Client: An aspartate near the C terminus of my target, a lysozyme inhibitor LprI-like N-terminal domain-containing protein from Chromobacteriaceae, stands out beside a row of helical lysines. My antibody Fv is modelled against that helix.

The target: MMEKIWMAAAAACLSLAAVPAQSAGFNCAYAKLKVEKMICADAELSALDSELAKRFAAIQDETKGIDGDTGKRLDPYGKEQVRWLKEVRNKCEDALCVRDAYKKRLKYFGKLEKDLGL

The starting Fv: VH: EVQLVESGGGLVQPGGSLRLSCAASGFYFSSFAMNWVRQAPGKGLEWVGQIWNKNRSYTTHYAESVKGRFTISRDDSKNSLYLQMNSLKTEDTAVYYCARPVYSDFGHFYWGQGTTVTVSS VL: DIVMTQTPLSLSVTPGQPASISCKSSQSVVDSAGDTELNWVLQKPGQSPQRLIYEVSDRVSGVPDRFSGSGSGTDFTLKISRVEAEDVGVYYCMQMVGLPTFGQGTKLEIK

A model of the two together, with the target as the first chain:
């Protein structure tokens, strides 16, 4: 499921050359999880997912890299995002839960963007 | 794992100078504002100053008690934060902490272990 | 600068009993985005400080739910519903609206 979404997001999942058939931050033709289907069926949730994907990409781009002292690759917010998907978003049973999860996550991104000076 | 390690503390006479360093690891140092916080013996925490990242043009801010005497700088290529302390006074005696005051990492706030500065005759 | 005033400065509590700490700010601690940047920080003996609560009432991940924060405007409270031995240390309120400032600290001890 997400590996196709990752490809779309990684391949510049920008509103797409395809006329906005895609409203979520992932290709809805490949939605398999109940949560993904709820997002694709709801315009507000699709818009929230698209916004979250865009802001996550910017945060990750700012914070992903190599530690100058150790040489290790660092992607703390990529790891955090995967955990949030598995432990928070994908455990939602209805659209209200999904909306609340996305709004809380976006509020958190606002704080992180402030800390990063973005 | 995020680590912040302070060094450069020591004994100095009033009017003297001292330079503290903080070595950072476990995160992309250049992306974050960094702060100095101090704690005098038996006293509470006191914010000393901060330096922003490239996105905010490396601007600095200082507590009124240290303005004009202390200067914060950073070297992003060395993952290092510095505090230059001039015209030291006995009331500057404290443990000095390097801190990253961010909401990242589930709201945790990272501190070093501190380095002790003693200003006495 | 924003002055943060804590009361009491010291508490001695029997294990299992509640504790409450008040913090007053000299002016608003609401930022330009409308968020109230009021934090509670604990420094345990011999340790670096750690944040317990941010934005008045939000617990940092891993902080037990016996810790709760409340308040609005310039008046804020940290409550511990049932004090445990591991809760000993000095508690600070801290604002981060502008240049950060701390309250004087409240030392919590077990009676």
């Amino acid at each position: 499921m997400m590996e196709k979404i990752w490809m779309a997001a990684a391949a510049a999942c920008l509103s797409l050359a395809a006329v906005p058939a895609q409203s979520a931050g992932f290709n809805c033709a490949y939605a398999k999880l109940k949560v993904e289907k709820m997002i694709c069926a709801d315009a507000e949730l699709s818009a929230l997912d698209s916004e979250l994907a865009k802001r996550f990409a910017a945060i990750q781009d700012e914070t992903k890299g190599i530690d100058g002292d150790t040489g290790k690759r660092l992607d703390p917010y990529g790891k955090e995002q995967v955990r949030w998907l598995k432990e928070v978003r994908n455990k939602c049973e209805d659209a209200l839960c999904v909306r609340d999860a996305y709004k809380k996550r976006l509020k958190y991104f606002g704080k992180l963007e402030k800390d990063l000076g973005l | 794992e995020v680590q912040l390690v302070e060094s450069g503390g020591g004994l100095v006479q009033p009017g003297g100078s001292l330079r503290l360093s903080c070595a950072a690891s476990g995160f992309y140092f250049s992306s974050f504002a960094m702060n100095w916080v101090r704690q005098a013996p038996g006293k509470g925490l006191e914010w000393v100053g901060q330096i922003w990242n490239k996105n905010r043009s490396y601007t600095t801010h200082y507590a009124e008690s240290v303005k004009g005497r202390f200067t914060i700088s950073r070297d992003d290529s060395k993952n290092s934060l510095y505090l230059q302390m001039n015209s030291l006074k006995t009331e500057d005696t404290a443990v000095y902490y390097c801190a990253r005051p961010v909401y990242s990492d589930f709201g945790h706030f990272y501190w070093g272990q501190g380095t002790t500065v003693t200003v006495s005759s | 600068d924003i002055v943060m005033t804590q009361t009491p400065l010291s508490l001695s509590v029997t294990p299992g009993q509640p504790a409450s700490i008040s913090c007053k700010s000299s002016q608003s601690v609401v930022d330009s985005a409308g968020d109230t940047e009021l934090n509670w920080v604990l420094q345990k003996p011999g340790q670096s400080p750690q944040r317990l609560i941010y934005e008045v009432s939000d617990r940092v991940s891993g902080v037990p739910d016996r810790f709760s924060g409340s308040g609005s405007g310039t008046d804020f409270t940290l409550k511990i519903s049932r004090v445990e031995a591991e809760d000993v240390g000095v508690y600070y309120c801290m604002q981060m609206v502008g240049l950060p400032t701390f309250g004087q600290g409240t030392k919590l001890e077990i009676k």

How should I read the comparisons?

Consultant: Every structure and binding verdict here comes from computation, not experiment. Numbering is sequential along each chain. HC and LC mark the antibody's heavy and light chains, and unprefixed residues, like that aspartate, D115, are the target's. Each candidate is made from and compared with the baseline, the best design so far.

Client: HC Y103 in CDR-H3 rests against K111 and D115, with its backbone hydrogen-bonded to D115. Tighter or looser binding after HC Y103→H?

Consultant: Tighter, by prediction, so this becomes the baseline. Histidine keeps those contacts, reaches K114 and adds a side-chain hydrogen bond to D115, while HC S104 settles against Y108. The smaller ring probably places a donor where the carboxylate can use it.

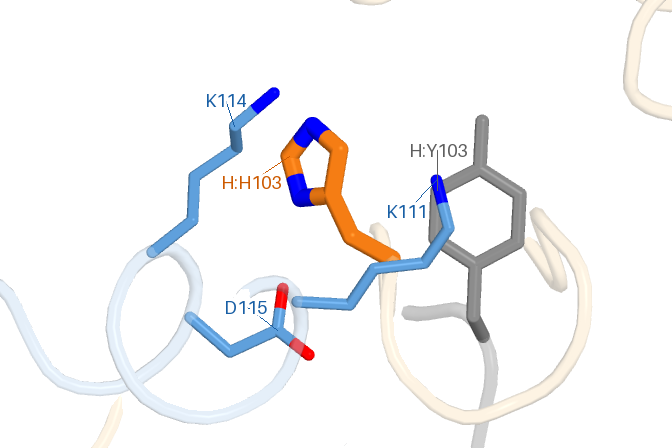
HC Y103→H, with the old side chain in gray, the new in orange, and target K111, K114 and D115 in blue. Here and below, any dashes link polar atoms that lie close in one sampled model; the text follows the consensus of the predictions, so the two can differ.

Client: HC Y28 in CDR-H1 lies against T63. Does HC Y28→L give the target a stronger partner?

Consultant: Yes, a stronger predicted partner, and the mutation is kept. Leucine also lies against T63, so the contacts don't explain the gain. A compact aliphatic group may simply fit this helix end more easily.

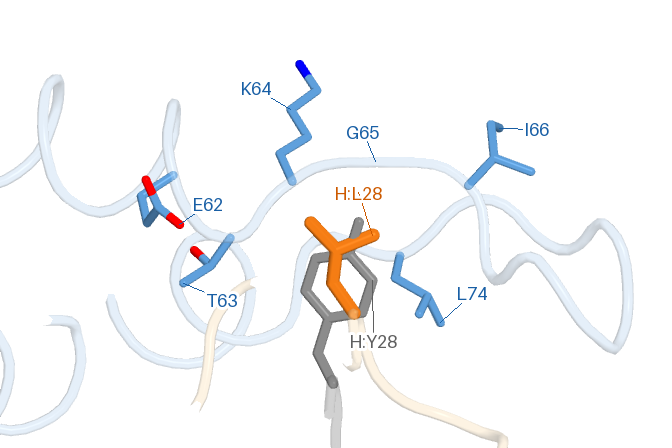
HC Y28→L beside target T63, K64, G65 and L74.

Client: HC P101 and HC F109 in CDR-H3 and LC D58 in CDR-L2 make no lasting target contact. What is the expected affinity change for HC P101→M/HC F109→D/LC D58→N?

Consultant: A large increase is expected, and all three join the baseline. The new residues don't engage the target either, but HC D105 now meets and hydrogen-bonds to Y77, and HC L28 reaches K64. That suggests an indirect effect on loop shape, though no single mutation can take the credit.

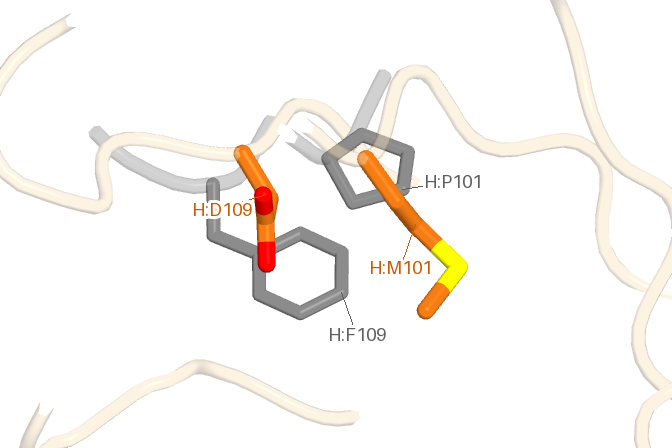
HC P101→M/HC F109→D, with no target residue near enough to draw.

Client: HC S104 in CDR-H3 nestles among Y108, K111 and L112, hydrogen-bonding to D115 through both backbone and hydroxyl. Does HC S104→Q leave binding unchanged?

Consultant: No, predicted binding goes down sharply, so serine stays. Glutamine loses L112 and the side-chain bond to D115, and HC D105 parts from Y77. The space seems too tight for a longer residue.

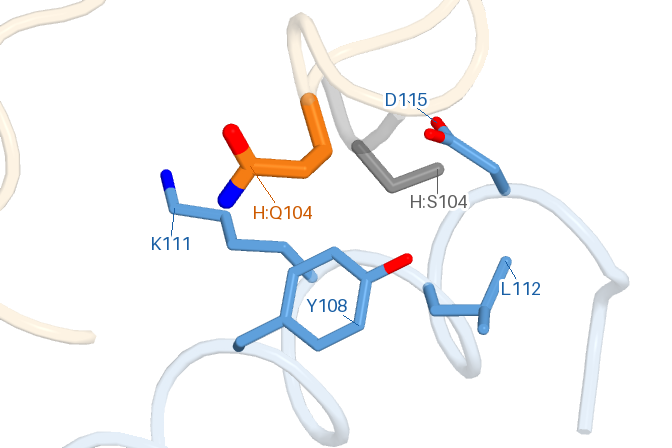
HC S104→Q among target Y108, K111, L112 and D115.

Client: LC A33 in CDR-L1 only grazes K107. Tighter or looser after LC A33→K?

Consultant: Neither, really, in the model, and the baseline stands. Lysine finds no stable partner and probably faces solvent. Elsewhere, HC S31 loses its packing against E62.

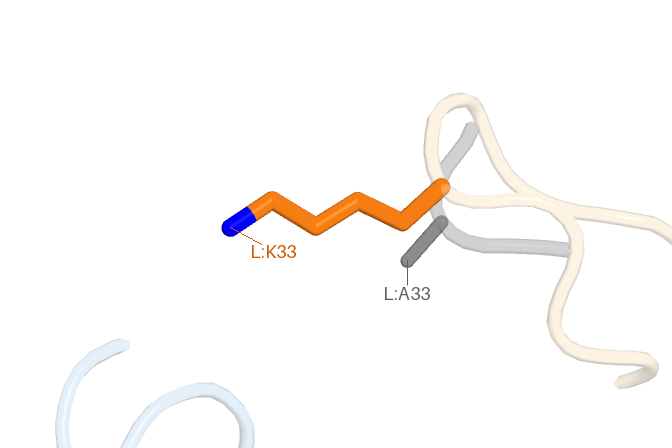
LC A33→K, with no target residue within drawing range.

Client: LC D35 in CDR-L1 forms salt bridges with K107 and K111. Does LC D35→N make a stronger partner?

Consultant: No, an equivalent one by prediction, so it is set aside. Asparagine merely brushes both lysines, and the bridge from LC E37 to K111 also goes. Exposed salt bridges may earn little here once the cost of shedding water is paid.

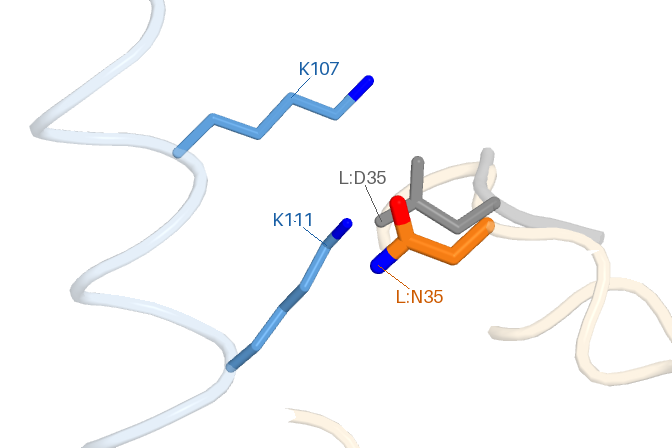
LC D35→N near target K107 and K111.

Client: In the same loop, LC D31 now pairs with K111. What affinity change is expected for LC D31→E?

Consultant: None to speak of, and aspartate remains. The longer acid gives up that bridge and just skims K114, while LC E37 also lets go of K111. The remaining acidic neighbours may compensate.

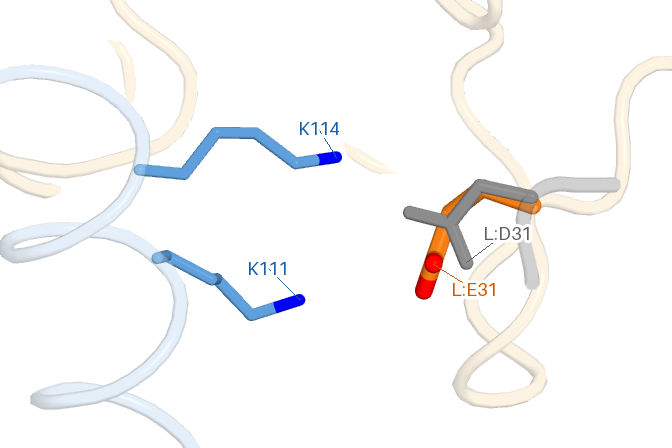
LC D31→E near target K111 and K114.

Client: HC F32 in CDR-H1 presses against Y77 and L116. Does HC F32→H leave binding unchanged?

Consultant: Yes, computed binding is essentially unchanged, as is the baseline. Histidine touches both only lightly, so close packing by this ring appears dispensable.

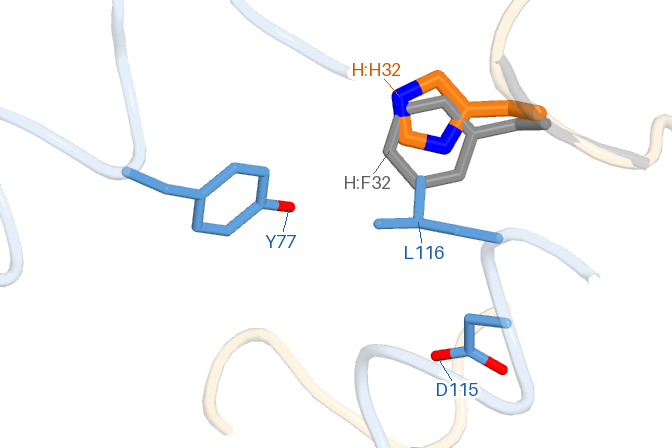
HC F32→H beside target Y77, D115 and L116.

Client: HC L28 now contacts T63, K64, G65 and L74, HC H103 meets K114 and bonds to D115, and HC F106 in CDR-H3 leans on Y108. Tighter or looser after HC L28→Y/HC H103→Y/HC F106→P?

Consultant: Looser, the model says, so the candidate is dropped. HC Y28 retains only T63, HC Y103 lacks the side-chain bond to D115, and proline leaves Y108. Hydrogen bonds from HC N79 to D67 and HC D105 to Y77 also vanish. Undoing two earlier gains plausibly hurts, but proline's share can't be separated.

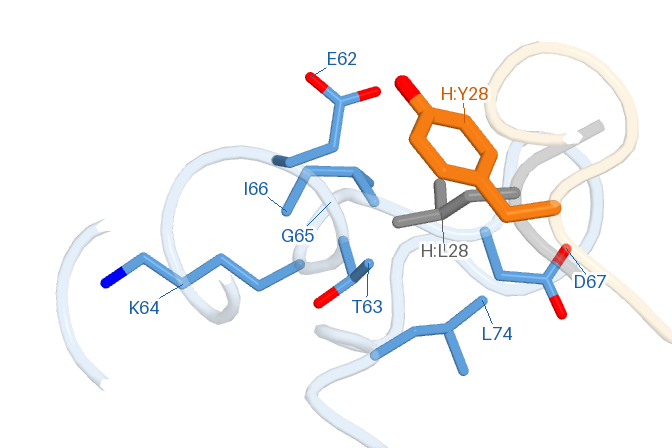
HC L28→Y beside target T63, K64, G65 and L74.

Client: HC S31 in CDR-H1 hydrogen-bonds to E62. HC N55 in CDR-H2 bonds to E62 and the L116 backbone, and HC R100 at the base of CDR-H3 grazes Y77. Does HC S31→E/HC N55→V/HC R100→F offer a stronger partner?

Consultant: No, a comparable one in the prediction, and it isn't adopted. Glutamate contacts E62 and T63 but brings like charges together, valine lies against E62 and L118, and phenylalanine has no lasting contact. New packing, including HC L28 against P76, may offset the lost hydrogen bonds.

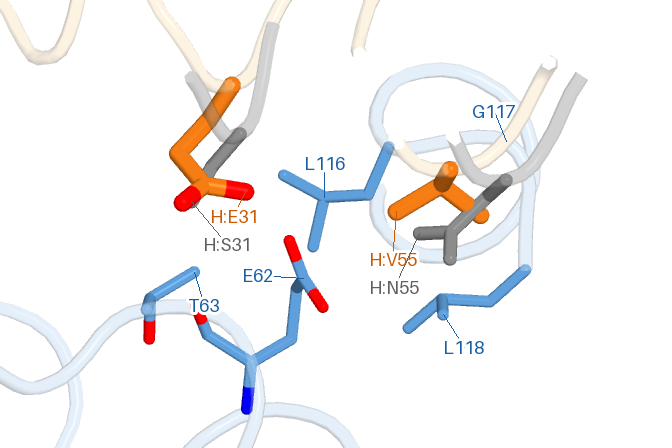
HC S31→E/HC N55→V near target E62, T63, L116 and L118.

Client: With HC F32 against Y77 and L116, HC N55 bonded to E62 and L116, and HC R100 skimming Y77, what change is expected for HC F32→P/HC N55→I/HC R100→N?

Consultant: A decrease in predicted affinity, so the baseline holds. Proline only brushes D115, isoleucine meets E62 and L118, and asparagine finds no partner. HC L28 loses K64 and L74, and HC S31 loses a bond to E62. Proline may distort CDR-H1, but this candidate doesn't isolate it.

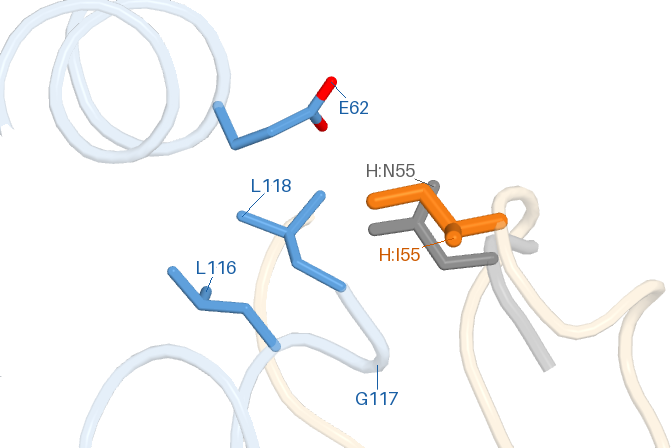
HC N55→I near target E62, L116, G117 and L118.

Client: HC F27 in CDR-H1 lightly touches D67 and L74, HC V102 in CDR-H3 rests on D115, and HC S104 bonds to D115 beside L112. Does HC F27→M/HC V102→K/HC S104→R leave binding unchanged?

Consultant: No, modelled binding falls steeply, and none is kept. Methionine stays peripheral, lysine hydrogen-bonds to Y77, and arginine forms a salt bridge with D115. However, the L112 contact disappears and HC D105 separates from Y77. Crowding in CDR-H3 may outweigh the new polar contacts.

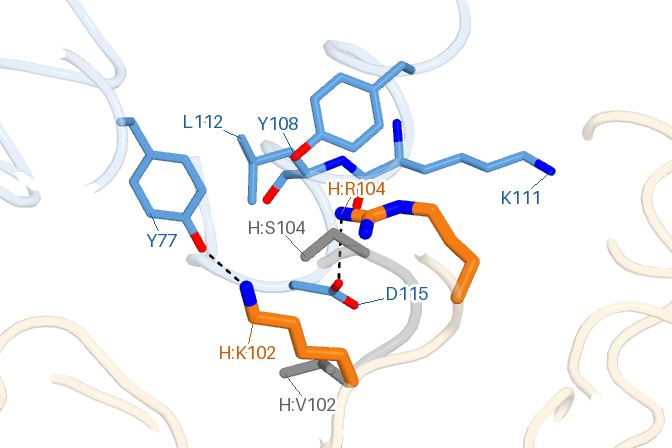
HC V102→K/HC S104→R among target Y77, Y108, L112 and D115.

Client: Back to HC F32, which sits against Y77 and L116. Tighter or looser after HC F32→Y?

Consultant: Neither, by prediction, so phenylalanine stays. Tyrosine keeps L116 and hydrogen-bonds to Y77, perhaps only replacing a bond to water.

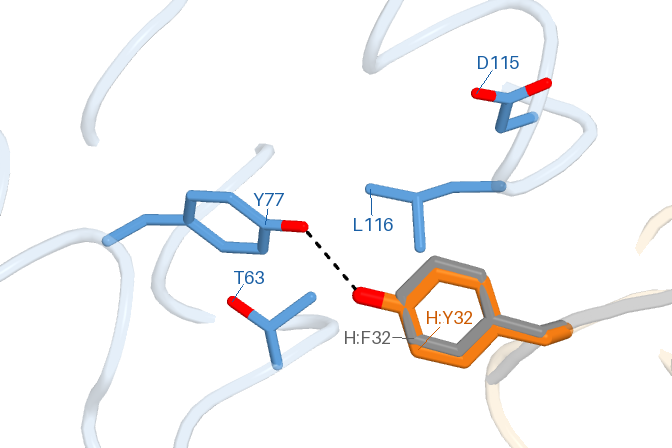
HC F32→Y beside target T63, Y77, D115 and L116.

Client: LC A33 has just its glancing contact with K107. Would LC A33→P give the target a stronger partner?

Consultant: No, the computed binding is equivalent, and alanine is retained. Proline makes no persistent contact, which fits a position on the rim of the interface.

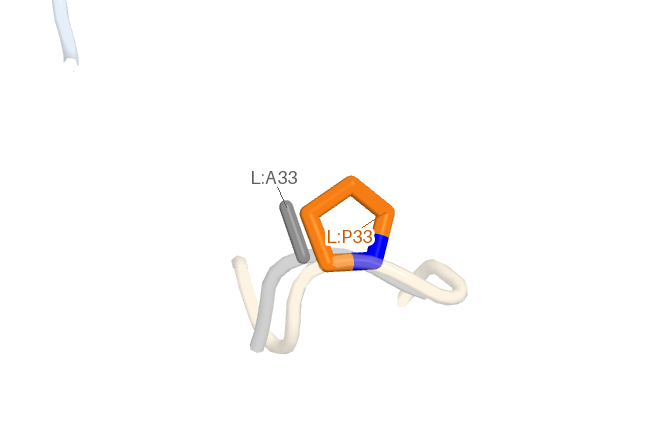
LC A33→P, with no target residue close enough to show.

Client: HC F27 sits at the fringe of D67 and L74. What is the expected affinity change for HC F27→Y?

Consultant: Nothing appreciable is expected, so the baseline stays. Tyrosine is just as marginal, although HC F32 gains contact with D115. The added hydroxyl apparently finds nothing useful.

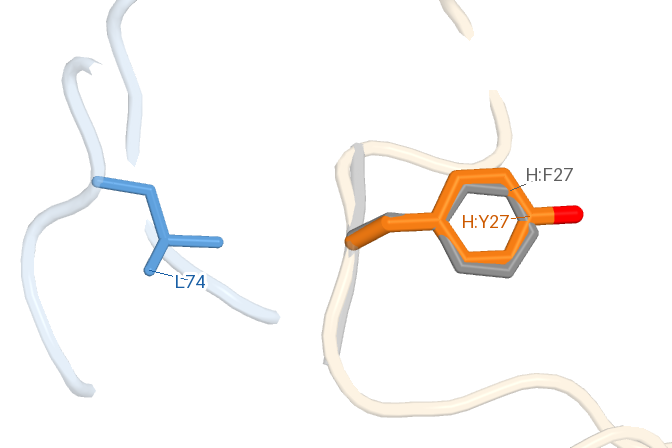
HC F27→Y near target L74.

Client: HC S104 fits against Y108, K111 and L112 while bonding to D115. Does HC S104→R alone leave binding unchanged?

Consultant: No, predicted binding drops a long way, and the mutation is rejected. Arginine still meets Y108 and K111 but loses L112 and the bonds to D115. HC D105 loses its packing against Y77 and its backbone bond to Y108. As with glutamine, bulk probably displaces the loop, even with a charge that complements D115.

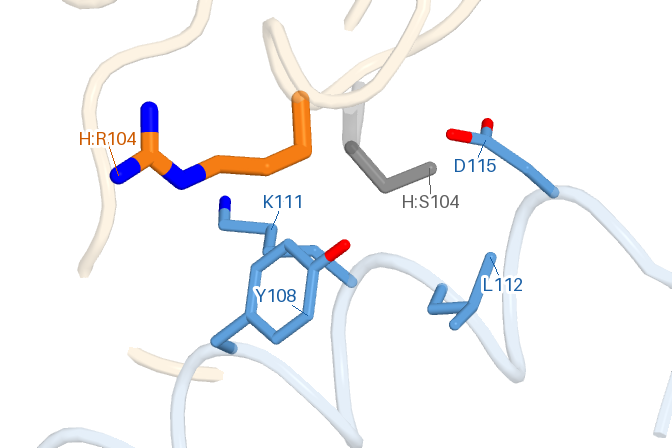
HC S104→R among target Y108, K111, L112 and D115.

Client: Which design comes out best overall?

Consultant: The one carrying HC Y28→L/HC P101→M/HC Y103→H/HC F109→D/LC D58→N, which is predicted to bind far better than the start.

Its sequence: VH: EVQLVESGGGLVQPGGSLRLSCAASGFLFSSFAMNWVRQAPGKGLEWVGQIWNKNRSYTTHYAESVKGRFTISRDDSKNSLYLQMNSLKTEDTAVYYCARMVHSDFGHDYWGQGTTVTVSS VL: DIVMTQTPLSLSVTPGQPASISCKSSQSVVDSAGDTELNWVLQKPGQSPQRLIYEVSNRVSGVPDRFSGSGSGTDFTLKISRVEAEDVGVYYCMQMVGLPTFGQGTKLEIK

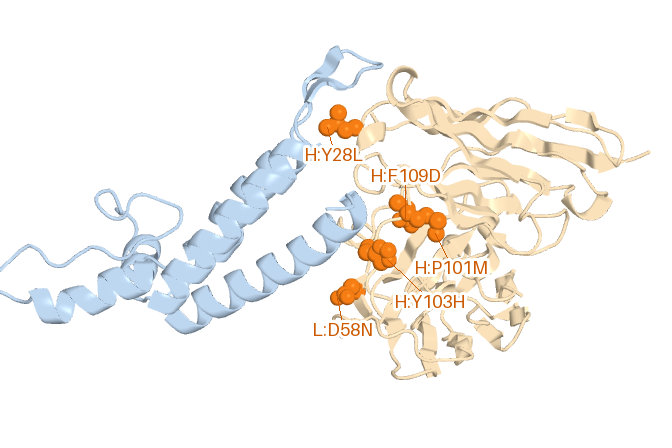
The whole final complex, with the target pale blue, the binder pale orange and the changed side chains as orange spheres.

Client: What does this target want from a binder?

Consultant: The predictions favor compact hydrogen-bond donors around D115: histidine at HC 103 and, especially, serine at HC 104. Next to them, HC D105 bonds to Y77 and Y108, and every candidate with weaker predicted binding through CDR-H3 positions 102 to 106 disturbs its contact with Y77. The combination of HC M101, HC D109 and LC N58 seems to support that arrangement indirectly.

They also favor leucine over tyrosine at HC 28, by the T63 to G65 stretch. HC 32 accepts phenylalanine, tyrosine or histidine. Small polar residues at HC 31 and HC 55 suit E62, though they aren't the only solution. LC acids face the lysines, yet neither LC D31 nor LC D35 appears essential, and LC 33 and HC 27 tolerate the single mutations tried.

Above all, the predictions argue against long side chains at HC 104, neutral or positive. Proline at HC 32 or HC 106 also deserves caution, although each appears only alongside other mutations.